# Notebook: a minibinder on the arginine-rich face of a MarR family regulator

A single loop arginine dominates this site, flanked by more arginines on the neighbouring strands and loop. It belongs to a MarR family transcriptional regulator from Alphaproteobacteria, one of a family of DNA-binding proteins that control genes. The binder is a small helical protein of 63 residues.

Every structure and every outcome below comes from a structure prediction model; nothing here has been measured in an assay.

Target sequence: MNVIAPIFGGTSDSLHMRINRARERVVAPIRAFAARSHLTEQQWRILTVLEEQGPMDATRLSEQCGLLLPSQTRIIQTLMEKALVSRCRDLRDRRRQTLAITDAGRAVVSDHAEDLAMLSARIESRLGRKRLATLIELLDELERI

Starting binder sequence: MKTKEELYAELVKAAKAETKAFHKAQRVYKENGGDDKAYEEFDNSKELKDYEKAKKAYDEALK

A model of the two together, with the target as the first chain:
């Protein structure tokens, strides 16, 4: 039997379908706590990437967040209107934007640190610490293919 | 004496105005074939100045 065939053979049992279902289980709690700050999960995702990785242009951010540029542009406008993201000064005289999280944005991210810790604890309780670490390593390798 | 919440509300109001002014300048920039002169009024605008003042006030309140 070919192990590769079962991975992509059945629609509901395929690797990408399993990844999609697992992603939703992790994302749903994030969506819920972000909503308490009146944010979507995509808005939250942008804030956390900018907080973690620092300022970057819109193309780089699109790649890091897995968002299509047109969708991201609308989301960034909303975050700027909420004063959670700003443009760096040198982008004001041309079409390119370097984007950065503001101190207000950092405060929002910090406000949900306990929510993230609870989610992490729930995942760790389900999987165990060792198996969770292995899962993360395997996902990192999968991203490199 | 303004609270952190009142300062944030003022910052959001200023941020909305600044964003609108910037996008107006950006549209002119694109329509004029990339002439940076489109941003001169924005760079000296009340909207930008108000935003920077409100942001500074809010950021100080976070300390």
């Amino acid at each position: 039997m070919n192990v590769i065939a079962p991975i992509f053979g059945g629609t509901s049992d395929s690797l990408h379908m399993r990844i999609n279902r697992a992603r939703e289980r992790v994302v749903a709690p994030i969506r819920a706590f972000a909503a308490r700050s009146h944010l979507t999960e995509q808005q939250w995702r942008i804030l956390t990437v900018l907080e973690e990785q620092g300022p970057m242009d819109a193309t780089r951010l699109s790649e890091q967040c897995g968002l299509l540029l047109p969708s991201q542009t609308r989301i960034i406008q909303t975050l700027m209107e909420k004063a959670l993201v700003s443009r760096c000064r040198d982008l004001r005289d041309r079409r390119r934007q370097t984007l950065a999280i503001t101190d207000a944005g950092r405060a929002v991210v910090s406000d949900h640190a306990e929510d993230l810790a609870m989610l992490s604890a729930r995942i760790e309780s389900r999987l165990g610490r060792k198996r969770l670490a292995t899962l993360i390593e395997l996902l990192d390798e999968l991203e490199r293919i | 004496m303004k609270t952190k919440e009142e300062l944030y509300a003022e910052l959001v109001k200023a941020a909305k105005a600044e964003t609108k002014a910037f996008h107006k300048a950006q549209r002119v920039y694109k329509e004029n074939g990339g002439d940076d002169k489109a941003y001169e009024e924005f760079d000296n605008s009340k909207e930008l100045k108000d935003y920077e003042k409100a942001k500074k006030a809010y950021d100080e309140a976070l300390k």

The arginine is the target's Arg94. Around it lie Arg87 and Arg89 on strands and Arg95 in the same loop. The site is not uniformly positive, though: the target's Glu81 and Asp103 sit on helices at its edges, and Ala83, Thr102 and Ala104 offer small, mostly apolar surfaces.

The starting binder lays its first helix across much of this. Its Tyr8 hydrogen-bonds to the backbone of the target's Lys82, Leu11 rests on Ala83, and Glu18 forms a salt bridge with Arg87. From helix 2, Tyr39 covers Arg94; from helix 3, Tyr58 meets Ala104. Each round changes the best design so far.

## Round 1: Leu11 to His

The mutation is on helix 1 of the binder, where Leu11 sits against the target's Ala83. Histidine brings a polar ring in place of a greasy branched chain.

Variant Leu11 to His, scored against the target: a predicted loss in affinity. The model no longer settles on a reliable placement for the binder, so no new contacts can be read. A likely reason is that a polar ring is a poor partner for the apolar side chain of Ala83. The starting design remains the best so far.

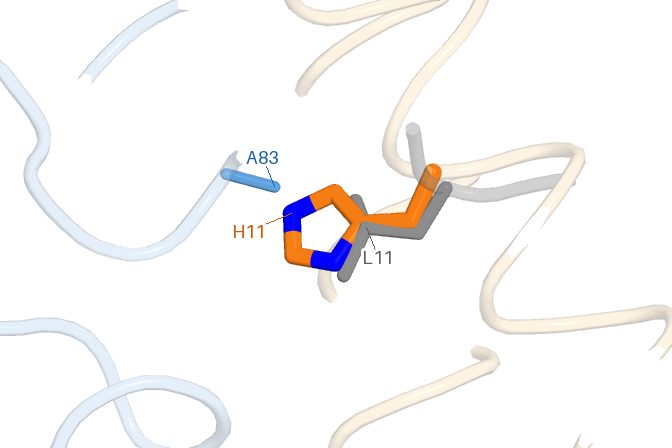
Binder mutation Leu11 to His beside the target's Ala83, with the old side chain in gray, the new one in orange and the target residue in blue. Dashes in these pictures mark polar contacts in a single prediction; the discussion ignores those that don't recur across predictions.

## Round 2: Leu11 to Trp

The same position changes again, still from the starting design. Leu11 touches the target's Ala83, and tryptophan puts a much larger aromatic side chain there.

For the Leu11 to Trp variant, binding to the target probably deteriorates. Once more the predicted pose is too uncertain to interpret. Tryptophan is largely apolar, so polarity is not the obvious problem; its bulk may be more than this spot accommodates. The starting design stays in place.

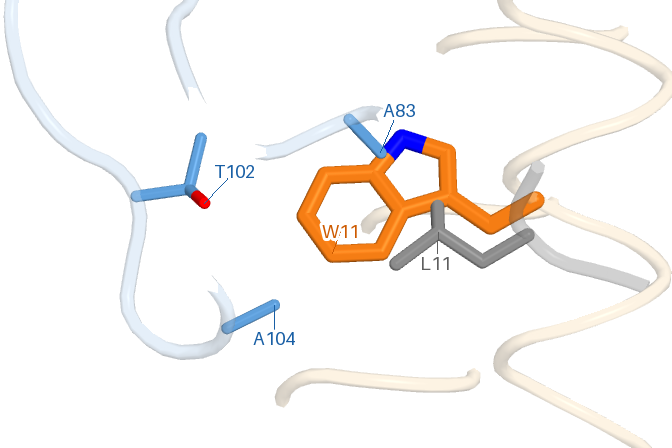
Binder mutation Leu11 to Trp, shown with the target's Ala83, Thr102 and Ala104.

## Round 3: Thr19 to Asn

Thr19 lies further along helix 1, against the target's Glu81. Asparagine is also polar and uncharged, but it carries an amide, which can pair with both positive and negative neighbours.

The Thr19 to Asn form of the binder is predicted to grip the target more tightly. Asn19 now hydrogen-bonds to the target's Arg87, and the binder's His23 gains a hydrogen bond to Gln77, while Ala15 gives up its contact with Glu81. The amide probably suits this polar, charged patch better than threonine's small hydroxyl and methyl. This variant becomes the best design so far.

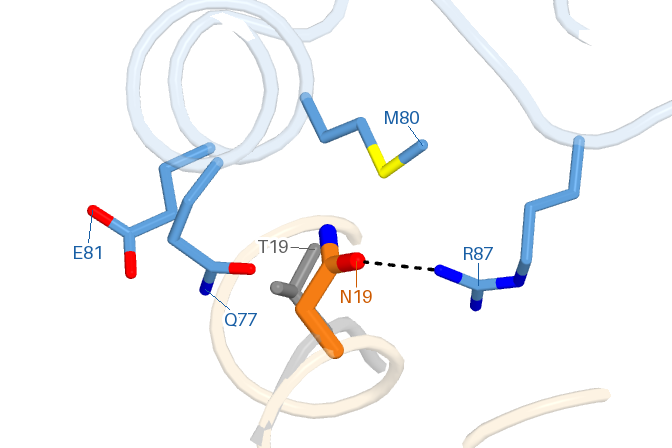
Binder mutation Thr19 to Asn, shown with the target's Gln77, Met80, Glu81 and Arg87.

## Round 4: Phe22 to Tyr

One turn on from Asn19, the binder's Phe22 lays its ring against the target's Arg87 and Gln97. Tyrosine keeps the ring and adds a hydroxyl.

Engagement of the target by the Phe22 to Tyr variant is predicted to intensify. The listed contacts do not show why: Tyr22 still packs on Arg87, but its contact with Gln97 drops out, as does one between the binder's Asp36 and Arg94. One plausible inference is that a ring with a polar group is more at ease among charged and polar neighbours. The mutation is carried forward.

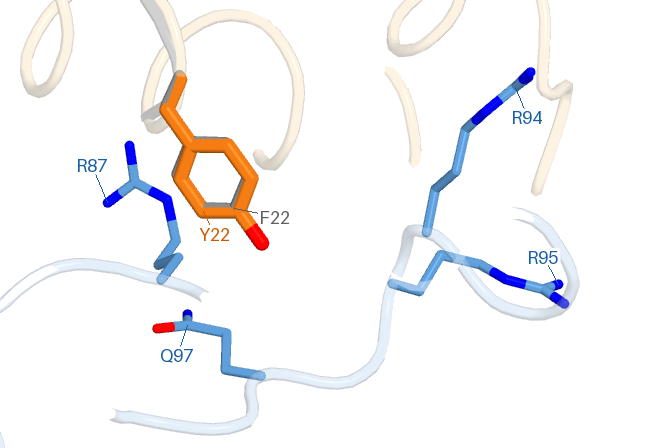
Binder mutation Phe22 to Tyr, shown with the target's Arg87, Arg94, Arg95 and Gln97.

## Round 5: Tyr39 to Arg

Attention moves to helix 2, where the binder's Tyr39 covers the target's Arg94 and Arg95. Arginine is long and flexible like its new neighbours, and it shares their positive charge.

Variant Tyr39 to Arg, scored against the target: a large predicted loss in affinity. The model finds no dependable pose. Charge repulsion is the likely cause, since a third arginine would join two already there. The best design so far keeps Tyr39.

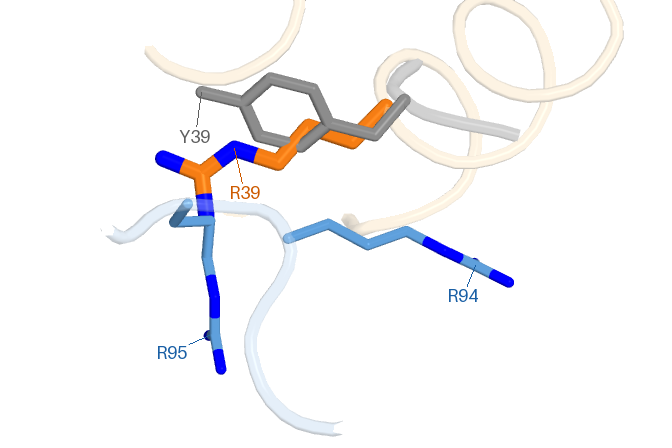
Binder mutation Tyr39 to Arg, with the variant laid onto the earlier design's pose, beside the target's Arg94 and Arg95.

## Round 6: Tyr39 to Leu

Tyr39 is again the residue replaced, starting from its contacts with the target's Arg94 and Arg95. Leucine adds no charge, but it removes both the aromatic ring and the hydroxyl.

For the Tyr39 to Leu variant, binding to the target probably deteriorates. Leu39 still reaches Arg94 but loses Arg95. A smaller, non-aromatic side chain probably covers the arginine pair less well than tyrosine's broad ring. Tyr39 stays.

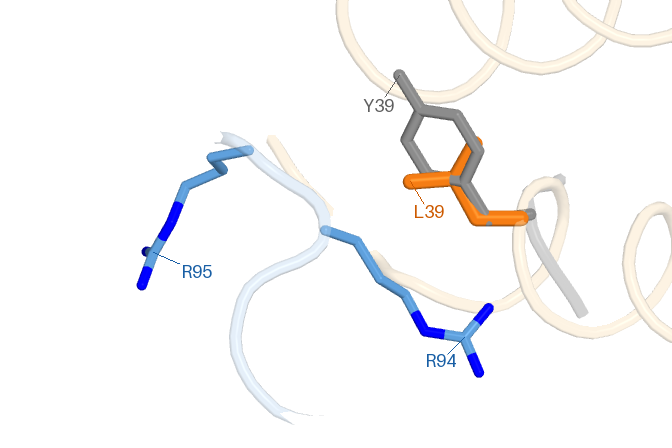
Binder mutation Tyr39 to Leu, shown with the target's Arg94 and Arg95.

## Round 7: Asn19 to Ser

This round returns to helix 1 and the asparagine introduced earlier. In the best design so far, Asn19 hydrogen-bonds to the target's Gln77 and Arg87. Serine is still polar, but shorter.

The Asn19 to Ser form of the binder is predicted to grip the target less tightly. Both hydrogen bonds vanish, leaving Ser19 with only glancing contact to Gln77 and Glu81, although the binder's Ala15 regains its contact with Glu81. The shorter side chain probably cannot replace what the amide offered. Asn19 is kept.

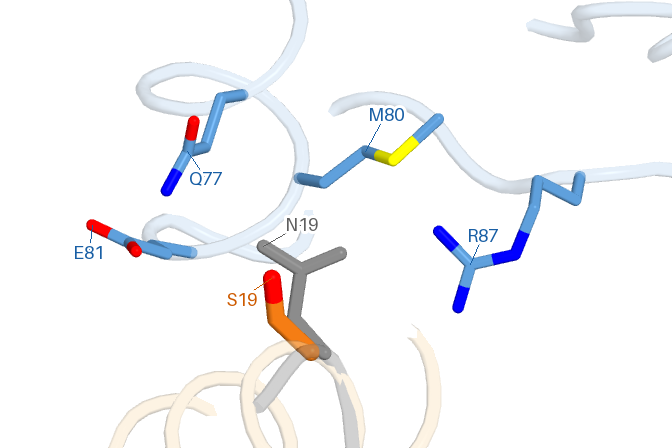
Binder mutation Asn19 to Ser, shown with the target's Gln77, Met80, Glu81 and Arg87.

## Round 8: Asp43 to Tyr

Asp43 is on helix 2 of the binder, in a salt bridge with the target's Arg94. Tyrosine offers an aromatic surface to the same arginine-rich area, but no negative charge.

Engagement of the target by the Asp43 to Tyr variant is predicted to wane sharply. Tyr43 does make contact, packing on both Arg89 and Arg94, yet the salt bridge is gone. The added ring contact apparently does not make up for the lost opposite charge. The best design so far retains Asp43.

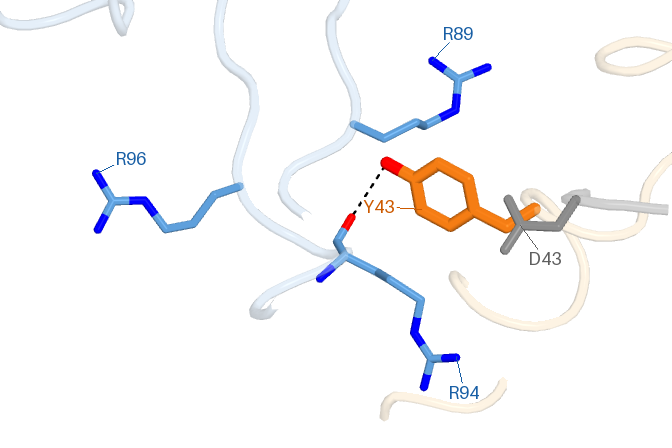
Binder mutation Asp43 to Tyr, shown with the target's Arg89, Arg94 and Arg96.

## Round 9: Asp59 to Tyr

On helix 3, the binder's Asp59 packs beside the target's Asp103, putting two negative charges close together. Tyrosine removes one of those charges and adds a large ring.

Variant Asp59 to Tyr, scored against the target: a large predicted loss in affinity. Tyr59 still packs on Asp103, and the binder's Tyr8 gains contacts with Leu84 and Ala104. Against that, the binder's Tyr29 loses Arg95 and Lys55 loses Thr102. Easing the like charges would be expected to help, so the local contacts do not explain the size of this drop. Asp59 remains.

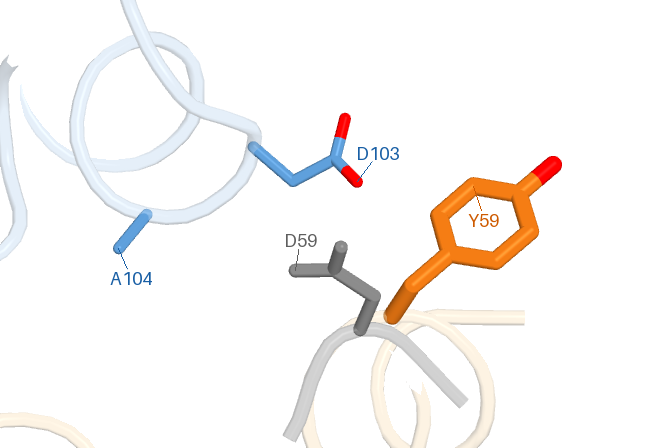
Binder mutation Asp59 to Tyr, shown with the target's Asp103 and Ala104.

## Round 10: Leu11 to Phe and Leu62 to Pro

Two mutations arrive together. Leu11, on helix 1, touches the target's Ala83 and becomes phenylalanine, an apolar ring smaller than tryptophan's. Leu62, in the loop near the binder's end, packs on Asp103 and becomes proline.

For the Leu11 to Phe, Leu62 to Pro variant, binding to the target probably improves. Phe11 touches both Ala83 and Thr102, while Pro62 has no lasting contact with the target. Elsewhere, the binder's Tyr8 reaches Leu84 and Ala104, Tyr22 hydrogen-bonds to Gln97, and Lys55 loses Thr102. The wider apolar contact of Phe11 may contribute, but with no variant separating the pair, neither mutation can claim the gain. Both are carried forward.

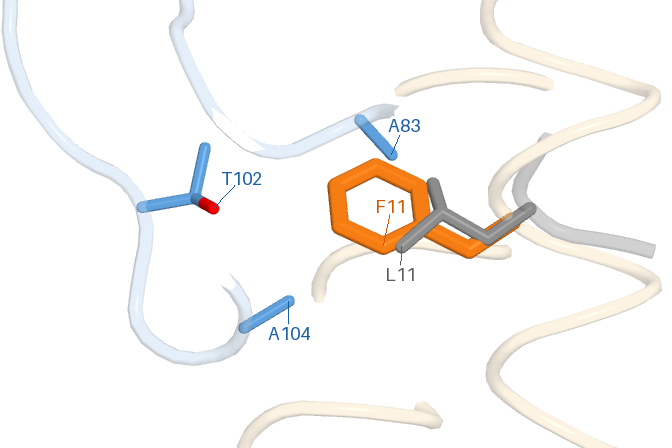
Binder mutation Leu11 to Phe, shown with the target's Ala83, Thr102 and Ala104.

## Round 11: Tyr39 to Lys

Tyr39 of the binder now packs on the target's Arg94. Lysine replaces its ring with a flexible chain ending in a positive charge.

The Tyr39 to Lys form of the binder is predicted to grip the target far less tightly. The whole pose shifts: Lys39 ends up against Leu91 and Arg92, with its charge close to that arginine's. The binder's Tyr22 loses Gln97, Tyr29 loses Arg95, and Asp43 loses its salt bridge with Arg94. Positive charge facing a positive surface is the likely fault. Tyr39 stays in the best design so far.

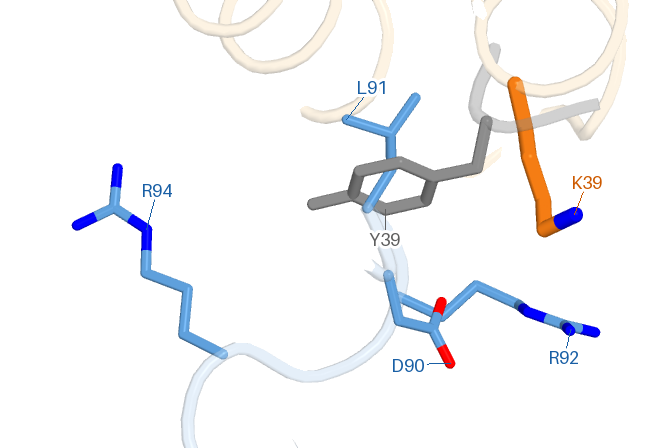
Binder mutation Tyr39 to Lys, shown with the target's Asp90, Leu91, Arg92 and Arg94.

## Round 12: Tyr58 to Glu

On helix 3, the binder's Tyr58 packs on the target's Asp103 and Ala104. Glutamate exchanges that ring for a negatively charged chain.

Engagement of the target by the Tyr58 to Glu variant is predicted to wane sharply, and the model offers no trustworthy pose. Glutamate would bring a negative charge towards Asp103 while giving up the ring that covers Ala104, a likely double cost. Tyr58 is retained.

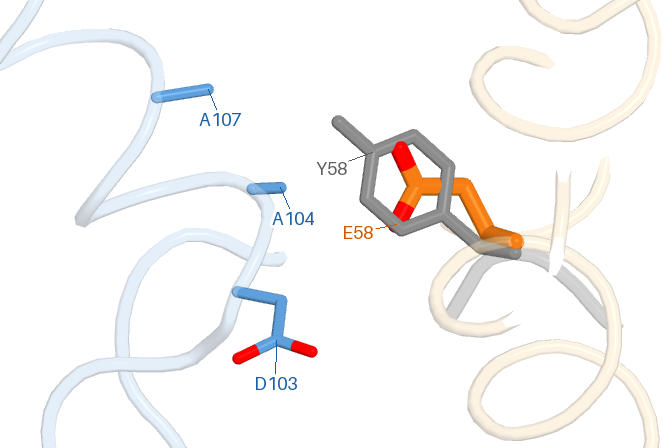
Binder mutation Tyr58 to Glu, with the variant laid onto the earlier design's pose, beside the target's Asp103, Ala104 and Ala107.

## Round 13: Asp43 to Arg

Asp43 of the binder now forms salt bridges with both Arg89 and Arg94 of the target. Arginine reverses its charge.

Variant Asp43 to Arg, scored against the target: a large predicted loss in affinity. Arg43 keeps no steady contact with the target. Attraction has probably turned into repulsion, with a positive side chain facing two arginines. Asp43 stays.

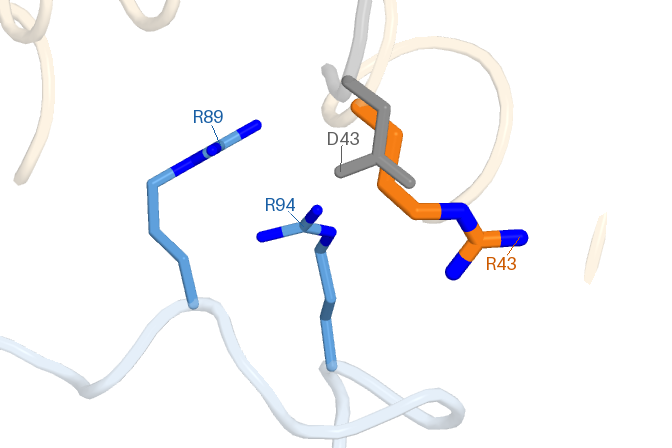
Binder mutation Asp43 to Arg, shown with the target's Arg89 and Arg94.

## Round 14: Lys55 to His

Lys55, on helix 3 of the binder, makes only a marginal contact with the target's Thr102. Histidine is shorter, with a ring in place of the long charged chain.

For the Lys55 to His variant, binding to the target probably deteriorates. His55 grazes Ser86 as well as Thr102, so the contacts are no poorer on paper, and they leave the decline unexplained. Lys55 is kept.

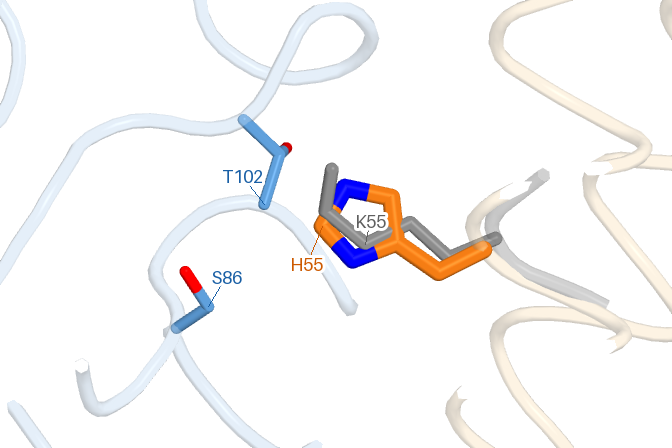
Binder mutation Lys55 to His, shown with the target's Ser86 and Thr102.

## Round 15: Tyr22 to His

The binder's Tyr22 packs on the target's Arg87 and Gln97 and hydrogen-bonds to Gln97. Histidine preserves an aromatic ring with polar character, but it is smaller.

The Tyr22 to His form of the binder is predicted to grip the target about as tightly. His22 holds on to Arg87 and loses Gln97 altogether. The shared polar, aromatic character may be what matters most here. With no predicted advantage, the variant is not carried forward, and Tyr22 stays.

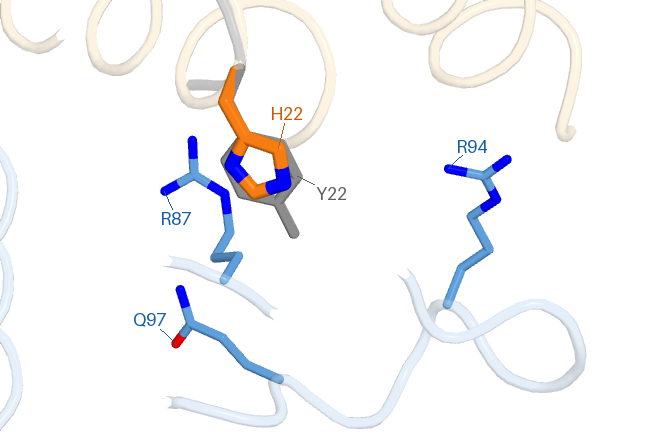
Binder mutation Tyr22 to His, shown with the target's Arg87, Arg94 and Gln97.

## Round 16: Tyr8 to Glu and Leu48 to Glu

Two mutations come together again. Tyr8, on helix 1, hydrogen-bonds to the backbone of the target's Lys82 and packs on Leu84 and Ala104. Leu48, on helix 3, packs on Arg89. Both become glutamate.

Engagement of the target by the Tyr8 to Glu, Leu48 to Glu variant is predicted to wane sharply. Glu48 gains a salt bridge with Arg89, but Glu8 holds no steady contact with the target. Losing Tyr8's contacts is a plausible cause, though the pair was never separated. Neither mutation is carried forward.

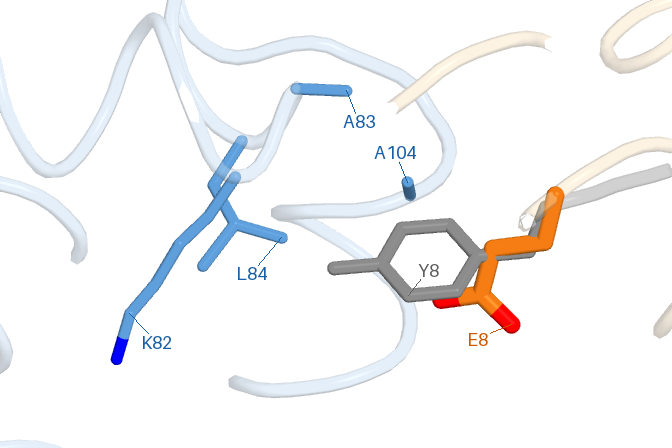
Binder mutation Tyr8 to Glu, shown with the target's Lys82, Ala83, Leu84 and Ala104.

## The design that stands

The overall best is the design from round 10, carrying Phe11, Asn19, Tyr22 and Pro62. It is predicted to bind far better than the starting binder, and its modelled interface is confident.

Final binder sequence: MKTKEELYAEFVKAAKAENKAYHKAQRVYKENGGDDKAYEEFDNSKELKDYEKAKKAYDEAPK

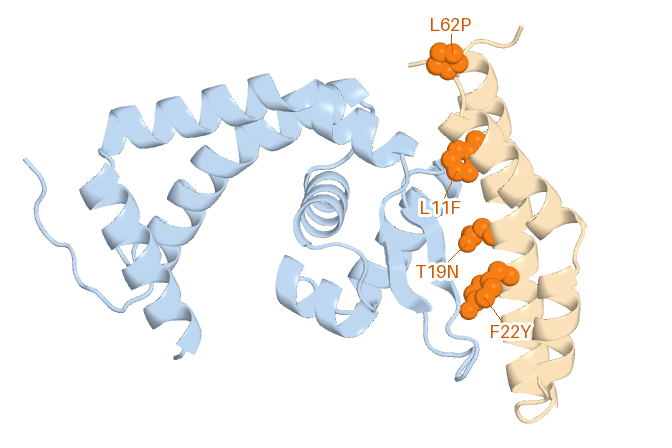
The whole final complex, with the target in pale blue, the binder in pale orange and the side chains that differ from the start as orange spheres.

## What this target wants from a binder

The predictions favor a binder that answers the target's arginines with negative charge and aromatic rings. Position 43 wants aspartate, facing Arg89 and Arg94; tyrosine and arginine both fare far worse there. Position 39 wants tyrosine over Arg94: leucine is weaker, and the positively charged lysine and arginine are much weaker still.

Along helix 1, position 19 favors asparagine, whose amide can hydrogen-bond among Glu81, Gln77 and Arg87, over threonine or serine. Position 22 favors a polar aromatic residue, with tyrosine and histidine predicted about equal and tyrosine ahead of phenylalanine. Position 11 does poorly with histidine or tryptophan; phenylalanine looks suitable against Ala83 and Thr102, but it was tested only alongside Pro62.

On helix 3, tyrosine at position 58 is strongly preferred to glutamate near Asp103 and Ala104. Aspartate at 59 is also worth keeping over tyrosine, despite its like-charged neighbour, as is lysine at 55 over histidine, though the contacts explain neither preference. Tyr8 and Leu48 are best left together, since only their joint replacement was tried.

Above all, the predictions advise against placing positive charge opposite the arginines, adding glutamate beside Asp103, or giving up an established salt bridge for extra packing.